Biochemist: The target is a bacterial pentapeptide repeat-containing protein: MHRISVETLLAEYAQGRRDFSNVDLSQADLFECNLKGINLQGSNLNQAYLPYANLSEANLQDAQLQEADLNNANLQFANLSNADLQHASLSRSDLYYCKLVGTHLTYANCRSADFRYANLNFADLSHANLSNAQLAQAQLIKTKLFGCTLFRALLADLDHAETDITTIFPSGHHGSD

The starting minibinder is: MKSIYRIIRILKDVRTIIKEAIEVVFLIKNAKENGDSDDDIDILLNDLESVLEELYDAPQKVLNEIDKLKEEIKK

The predicted pose of the binder on its target:
């Protein structure tokens, strides 16, 4: 997988290049960068530093984002299907209308993230922190929520999600009967 | 100066996290005044711990940016 420097990435993006699929950007410092509409499909962003980055409309399908810092990032309308976000930080991120189908979010910190209208079908949020997250109109069909906390999450529809006794529901109570 | 802007952003995040923690502390106070169960109060205490864990790295992140800022000023 070809490594690209942040300087080269940003220069080529500014010149109109959008296809950066299958590149190595692990540990890249992308703080507050404007990457709207970028194609990072299959790229390695493990441990990347992305707070406040604009990744709206980005293609991040199959991307590796383990331990990435995406706090306060704009991911509106982004495609994160089948991406690996295990242990990532997404606090206060904007995931409005985001595709998260089959996404691996185990142990992710999604506190206060905005998932309104997001598609989380088949995602694995086991042991994730979704406290105070906005989930109005989010799709949660067969979403794994074992060990997940949804304490004070707003408007979650969990009827079709996979929960158990370890799941903390928005009321603060564990899963029942 | 890139580093000073990063410091401002980190400190705004700290402020947001502290505000959230204070809100959870008020929920704990109200739960105790309402006679809520020990289990319900424990849920709020765990939530407070979770909120505060995000602060763990913030001081070091700021110190790192201060070091970068010192180098920027010398130029």
């Amino acid at each position: 997988m070809h490594r690209i420097s942040v300087e080269t990435l940003l220069a080529e993006y500014a010149q109109g290049r959008r296809d950066f699929s299958n590149v190595d950007l692990s540990q890249a410092d992308l703080f507050e960068c404007n990457l709207k509409g970028i194609n990072l499909q299959g790229s390695n962003l493990n441990q990347a530093y992305l707070p406040y980055a604009n990744l709206s409309e980005a293609n991040l399908q199959d991307a590796q984002l383990q331990e990435a810092d995406l706090n306060n990032a704009n991911l509106q309308f982004a495609n994160l299907s089948n991406a690996d976000l295990q242990h990532a930080s997404l606090s206060r991120s904007d995931l409005y209308y985001c595709k998260l189908v089959g996404t691996h979010l185990t142990y992710a910190n999604c506190r206060s993230a905005d998932f309104r209208y997001a598609n989380l079908n088949f995602a694995d949020l086991s042991h994730a922190n979704l406290s105070n997250a906005q989930l109005a109109q989010a799709q949660l069909i067969k979403t794994k929520l074992f060990g997940c906390t949804l304490f004070r999450a707003l408007l979650a529809d969990l009827d079709h999600a996979e929960t158990d006794i370890t799941t903390i529901f928005p009321s603060g109570h564990h899963g029942s009967d | 100066m890139k580093s000073i802007y990063r410091i401002i952003r980190i400190l705004k995040d700290v402020r947001t996290i502290i505000k959230e923690a204070i809100e959870v502390v008020f929920l704990i106070k109200n739960a105790k005044e309402n006679g809520d169960s020990d289990d319900d109060i424990d849920i709020l205490l765990n939530d407070l711990e979770s909120v505060l864990e995000e602060l763990y790295d913030a001081p070091q992140k700021v110190l790192n940016e201060i070091d970068k800022l010192k180098e920027e000023i010398k130029k």

Every structure and binding effect we discuss is a computational prediction, not a measurement.

Tell me plainly whether p.Glu20Asp, p.Ile43Thr and p.Leu44Ile together help or harm binding.

Structural biologist: They help, by prediction, and are carried forward. On the binder's first helix, Glu20 forms a salt bridge with target Arg111; the shorter Asp20 keeps it and also engages Arg152. On the second helix, Thr43 and Ile44 lie against target Phe151 like their predecessors. Elsewhere, binder Ile17 meets target Arg92 and binder Asp47 hydrogen-bonds to target Ser131, while binder Tyr5 and Asp13 let go of target Glu32 and Tyr52, respectively. No single replacement can take the credit.

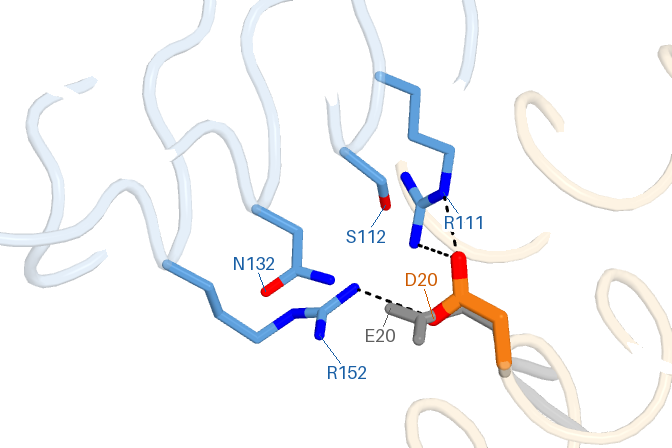
The p.Glu20Asp site with target Arg111, Ser112, Asn132 and Arg152, showing the old side chain in gray, the new in orange and target residues in blue. In every panel, a dashed line is a polar contact in that particular model; a bond that most other predictions lack is treated as absent in the text.

Biochemist: What does p.Asp13Thr do to the strength of the complex?

Structural biologist: It is predicted to weaken it, so Asp13 stays. This first-helix aspartate pairs with target Arg92 and hydrogen-bonds to Asn72. Threonine bonds to target Tyr52 instead, and binder Ile17 loses Arg92. A neutral hydroxyl probably cannot replace a carboxylate beside that arginine.

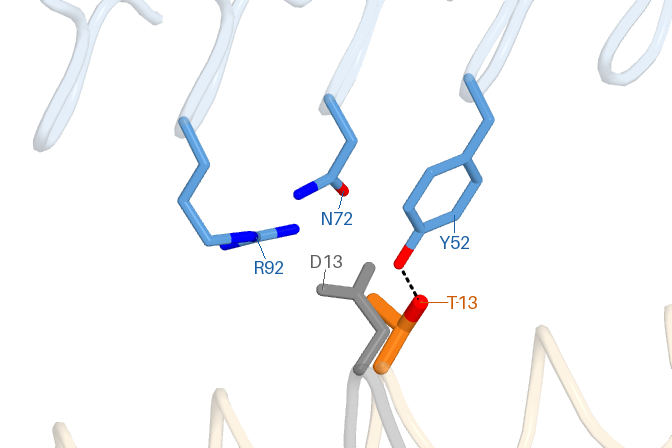
The p.Asp13Thr site with target Tyr52, Asn72 and Arg92.

Biochemist: And p.Leu27Glu: good idea or bad idea for binding?

Structural biologist: Bad idea; predicted binding drops sharply, and Leu27 stays. That first-helix leucine rests against target Arg152. Glutamate makes a salt bridge there, but binder Asp20 loses its own to Arg152, and the Ile17 and Asp47 contacts gained earlier disappear. I infer that the new acid competes for an arginine already well supplied with partners, while sacrificing nonpolar contact.

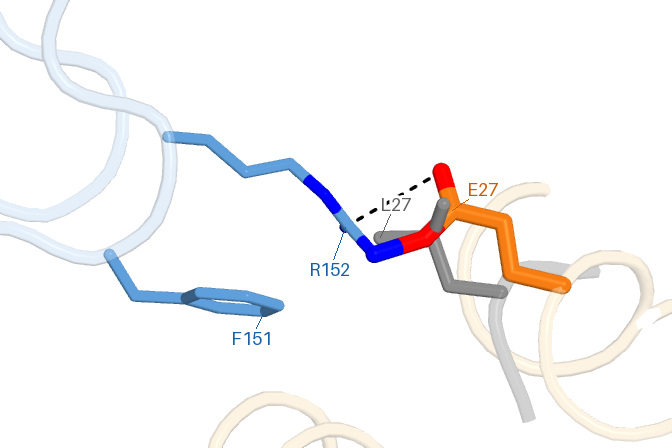
The p.Leu27Glu site with target Phe151 and Arg152.

Biochemist: Is p.Arg6Ser a neutral change as far as binding goes?

Structural biologist: Yes, about neutral in the model, and it isn't adopted. Early in the first helix, Arg6 pairs with target Asp29 and leans on Phe31. Serine trades those for a hydrogen bond to target Glu32. New hydrogen bonds elsewhere, including binder Glu54 to target Asn109, may compensate.

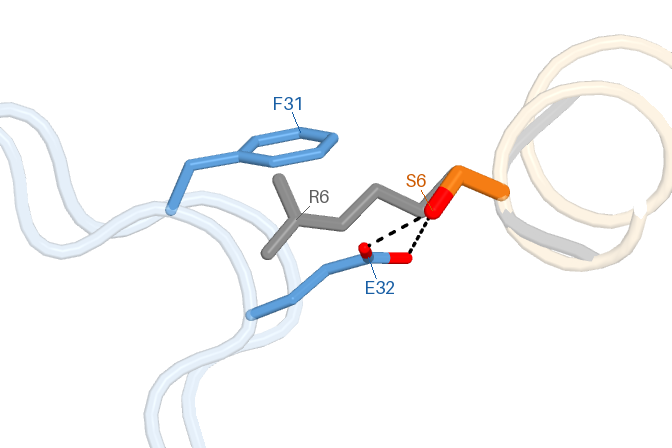
The p.Arg6Ser site with target Phe31 and Glu32, the old binder laid onto the new pose.

Biochemist: I only have budget for mutants that improve binding. Does p.Arg9Lys qualify?

Structural biologist: It qualifies; predicted binding goes up, and Lys9 joins the best design so far. Like arginine, this first-helix lysine lies against target Phe31 and Tyr52 and pairs with Glu32, but it also nestles against that glutamate. Binder Lys68 gains a salt bridge to target Asp29. The slimmer cation may fit better between the rings, though the contacts differ only modestly.

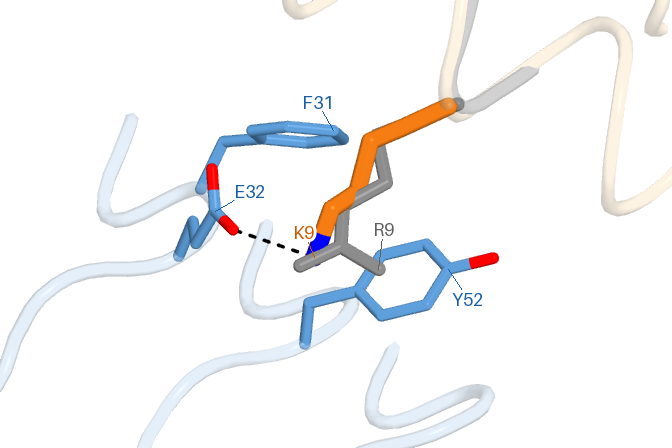
The p.Arg9Lys site with target Phe31, Glu32 and Tyr52.

Biochemist: Does the p.Asp39Ser mutant show enhanced affinity over the best design so far?

Structural biologist: No, predicted affinity is comparable, so Asp39 remains. Neither side chain at this second-helix position makes lasting contact with the target, which probably explains why removing the charge matters so little.

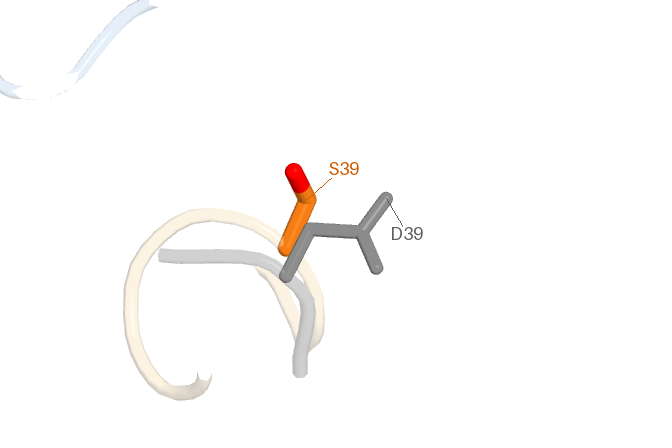
The p.Asp39Ser site, with no target residue close enough to draw.

Biochemist: With Lys9 in place, tell me whether p.Asp13Thr helps or harms.

Structural biologist: It harms predicted binding and is set aside. Threonine again exchanges target Asn72 and Arg92 for a hydrogen bond to Tyr52, and binder Ile17 and Lys9 lose some packing. The lysine apparently cannot make up for the missing acid.

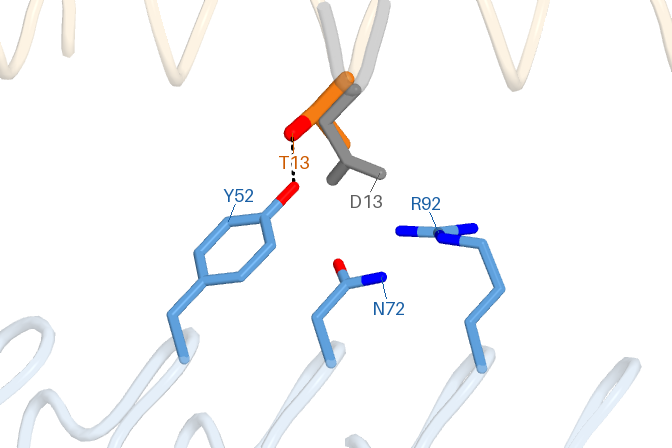
The p.Asp13Thr site in the Lys9 background, with target Tyr52, Asn72 and Arg92.

Biochemist: What do p.Asp13Thr, p.Asp47Ala and p.Glu54Arg together do to the complex?

Structural biologist: They weaken it greatly in the prediction and are dropped. The mutant has no reliable placement, so I can describe only the old contacts. Binder Asp13 and second-helix Glu54 share target Arg92, while binder Asp47 pairs with target Arg111 and Arg152. Removing these acids and adding a positive charge plausibly spoils the match with the arginines, but I can't apportion the damage.

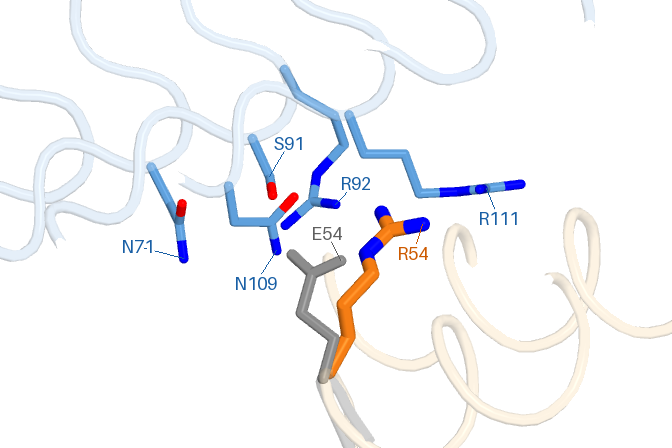
The p.Glu54Arg site with target Ser91, Arg92 and Arg111, the mutant laid onto the earlier design's pose.

Biochemist: Is p.Lys68Asn a good idea or a bad one?

Structural biologist: Neither, really. Modelled binding holds steady, and Lys68 is retained. Late in the second helix, it pairs with target Asp29, whereas asparagine finds no stable partner. That salt bridge seems dispensable, perhaps because exposed charges are nearly as well satisfied by water.

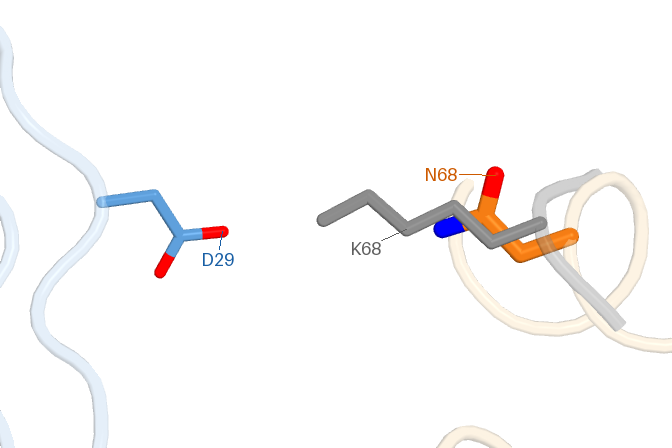
The p.Lys68Asn site with target Asp29.

Biochemist: Is combining p.Arg6Tyr, p.Lys9His and p.Val24Glu neutral for binding?

Structural biologist: No, it's predicted to be severely detrimental, with no trustworthy binding arrangement, and none is kept. Binder Arg6 and Lys9 normally pair with target Asp29 and Glu32; tyrosine and mostly neutral histidine would give up those charges. Binder Val24, also on the first helix, only grazes target Arg111 and Arg152. Since serine is tolerated at position 6, losing Arg6's charge alone seems an unlikely explanation.

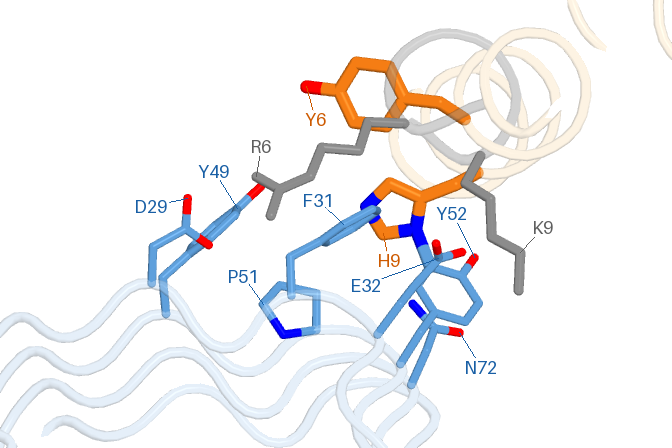
The p.Lys9His and p.Arg6Tyr sites with target Asp29, Phe31, Glu32 and Tyr52.

Biochemist: Does a mutant with p.Leu27Phe, p.Glu54Lys and p.Lys68Glu earn a place in my budget?

Structural biologist: It doesn't; predicted binding falls steeply, leaving the best design so far unchanged. The new contacts are too uncertain to read. Binder Leu27 fits against target Phe151 and Arg152, where a ring might crowd. The charge reversals could set binder Lys54 against target Arg92 and binder Glu68 against target Asp29. Any of these might contribute.

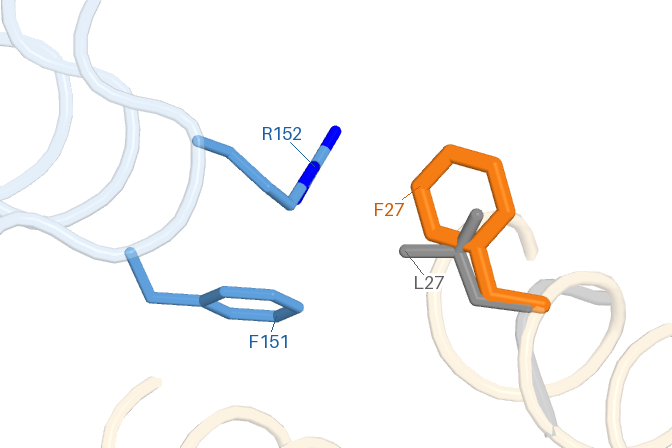
The p.Leu27Phe site with target Phe151 and Arg152, the mutant laid onto the earlier design's pose.

Biochemist: Does p.Asp13Phe enhance affinity?

Structural biologist: No, predicted affinity is greatly diminished, and Asp13 stays. This replacement alone leaves the complex without a dependable geometry. Phenylalanine can supply neither the hydrogen bond to target Asn72 nor the salt bridge to Arg92. Its bulk may explain why it fares worse than threonine, which also lacks the charge.

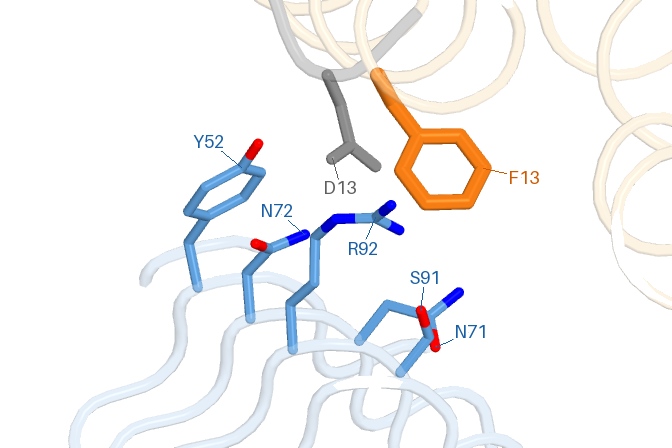
The p.Asp13Phe site with target Tyr52, Asn72 and Arg92.

Biochemist: Do p.Leu27Gln, p.Asp47Gln and p.Ser50Tyr together help or harm?

Structural biologist: They harm predicted binding badly and are discarded. Binder Gln27 keeps target Arg152 but loses Phe151. Binder Gln47 hydrogen-bonds to target Arg111 and Ser131 but cannot form aspartate's salt bridges. Second-helix Tyr50 lies against target Asn129, which serine only brushes. Binder Asp20 and Glu23 also lose target Arg152. The unravelling charge network is a plausible cause, though no replacement is isolated.

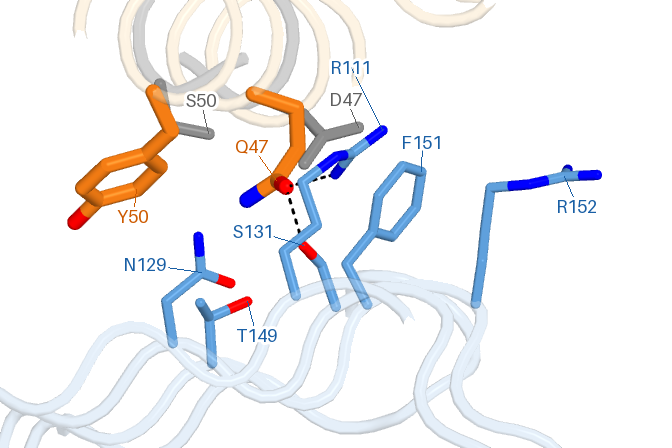
The p.Asp47Gln and p.Ser50Tyr sites with target Arg111, Asn129, Ser131, Phe151 and Arg152.

Biochemist: What does p.Ser50Asn do to the strength of the complex?

Structural biologist: Nothing notable in the prediction, so Ser50 remains. Serine skims target Arg111 and Asn129, and asparagine skims just Asn129. Binder Thr43 gains a hydrogen bond to the backbone of target Gly172, without evident benefit. Either small polar residue seems acceptable at position 50.

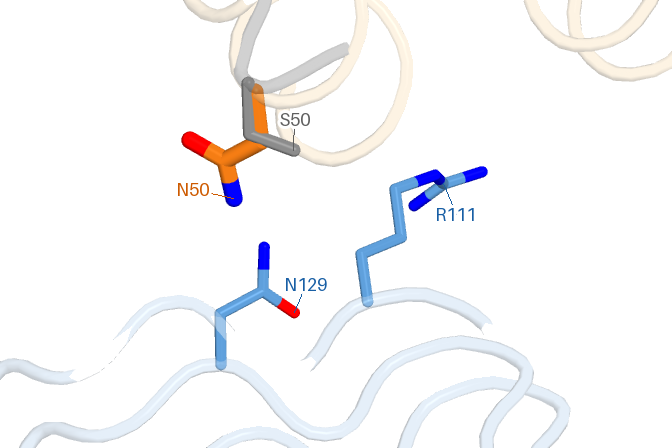
The p.Ser50Asn site with target Arg111 and Asn129.

Biochemist: How about p.Asp40Leu: good idea or bad?

Structural biologist: Good idea; predicted affinity rises, and Leu40 is carried forward. Near the start of the second helix, aspartate hardly reaches target His173, whereas leucine settles against Gly172. Glycine leaves its backbone accessible, so a nonpolar side chain can plausibly cover it. Binder Thr43 also hydrogen-bonds to that backbone, but the same bond brings no gain with p.Ser50Asn, so the leucine's packing is the likelier reason.

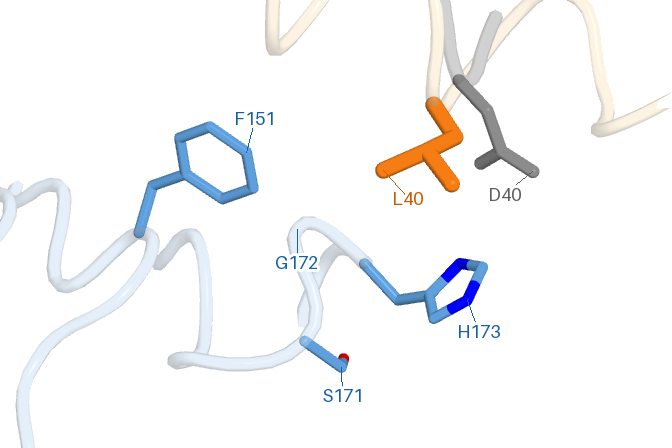
The p.Asp40Leu site with target Phe151, Ser171, Gly172 and His173.

Biochemist: With Leu40 present, is p.Asp13Thr neutral?

Structural biologist: No, the model finds it detrimental, and Asp13 is kept. Threonine once more swaps target Asn72 and Arg92 for Tyr52. Binder Ile17 loses target Arg92, and binder Asp20 and Asp47 lose target Arg152. A new hydrogen bond from binder Glu54 to target Asn71 apparently cannot offset this.

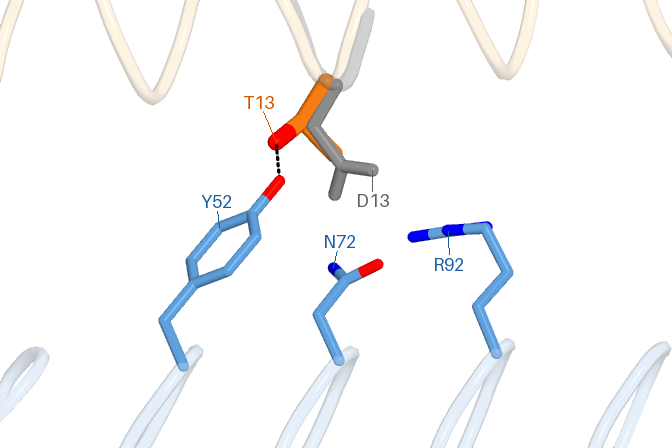
The p.Asp13Thr site in the Leu40 background, with target Tyr52, Asn72 and Arg92.

Biochemist: Does p.Asp20Tyr qualify for my budget?

Structural biologist: It doesn't; predicted binding goes down, so Asp20 stays. Tyrosine rests against target Arg92 but gives up the salt bridges to Arg111 and Arg152. An aromatic ring can pair favorably with arginine, yet here an acid seems worth more.

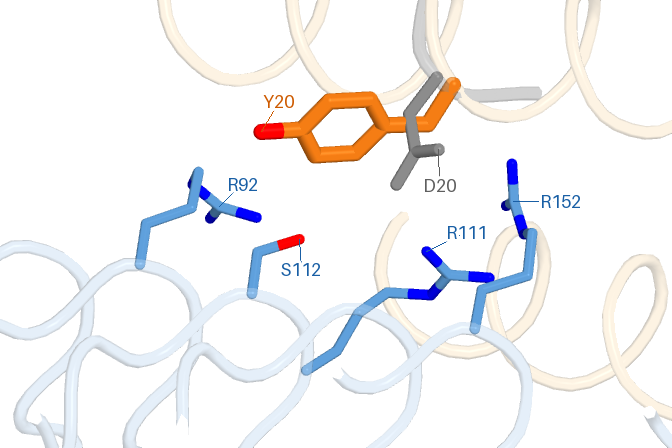
The p.Asp20Tyr site with target Arg92, Arg111, Ser112 and Arg152.

Biochemist: Which design comes out best overall?

Structural biologist: The one carrying p.Arg9Lys, p.Glu20Asp, p.Asp40Leu, p.Ile43Thr and p.Leu44Ile. It has a confidently modelled interface and is predicted to bind far better than the starting design.

Its sequence is: MKSIYRIIKILKDVRTIIKDAIEVVFLIKNAKENGDSDDLIDTILNDLESVLEELYDAPQKVLNEIDKLKEEIKK

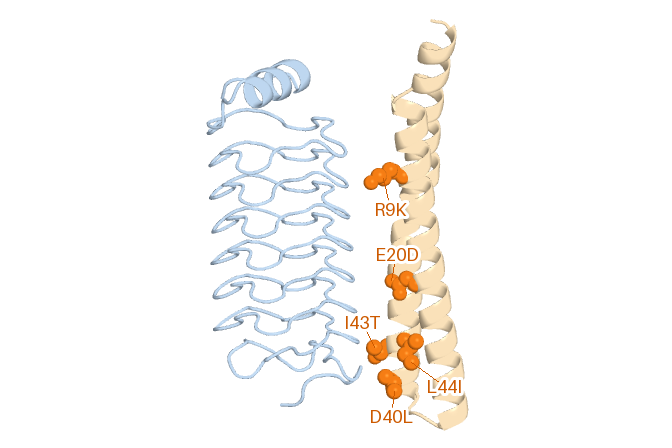
The whole final complex, with the target pale blue, the binder pale orange and side chains that differ from the start as orange spheres.

Biochemist: What does this target want from a binder?

Structural biologist: The predictions favor acids facing its Arg92, Arg111 and Arg152. Binder Asp13 and Asp20 have the most direct support; Asp47 and Glu54 belong to the same network but change only in combinations. Beside those charges, the predictions favor nonpolar contact: binder Leu27, Thr43 and Ile44 around target Phe151, and binder Leu40 over target Gly172. At binder position 9, lysine is preferred to arginine against target Phe31, Glu32 and Tyr52.

Binder positions 6, 39, 50 and 68 each tolerate the small polar replacement tried alone there. The predictions argue against threonine or phenylalanine at 13, tyrosine at 20, and combinations that strip or reverse the central acids. They also disfavor glutamate at 27, where a new salt bridge comes at the expense of existing contacts.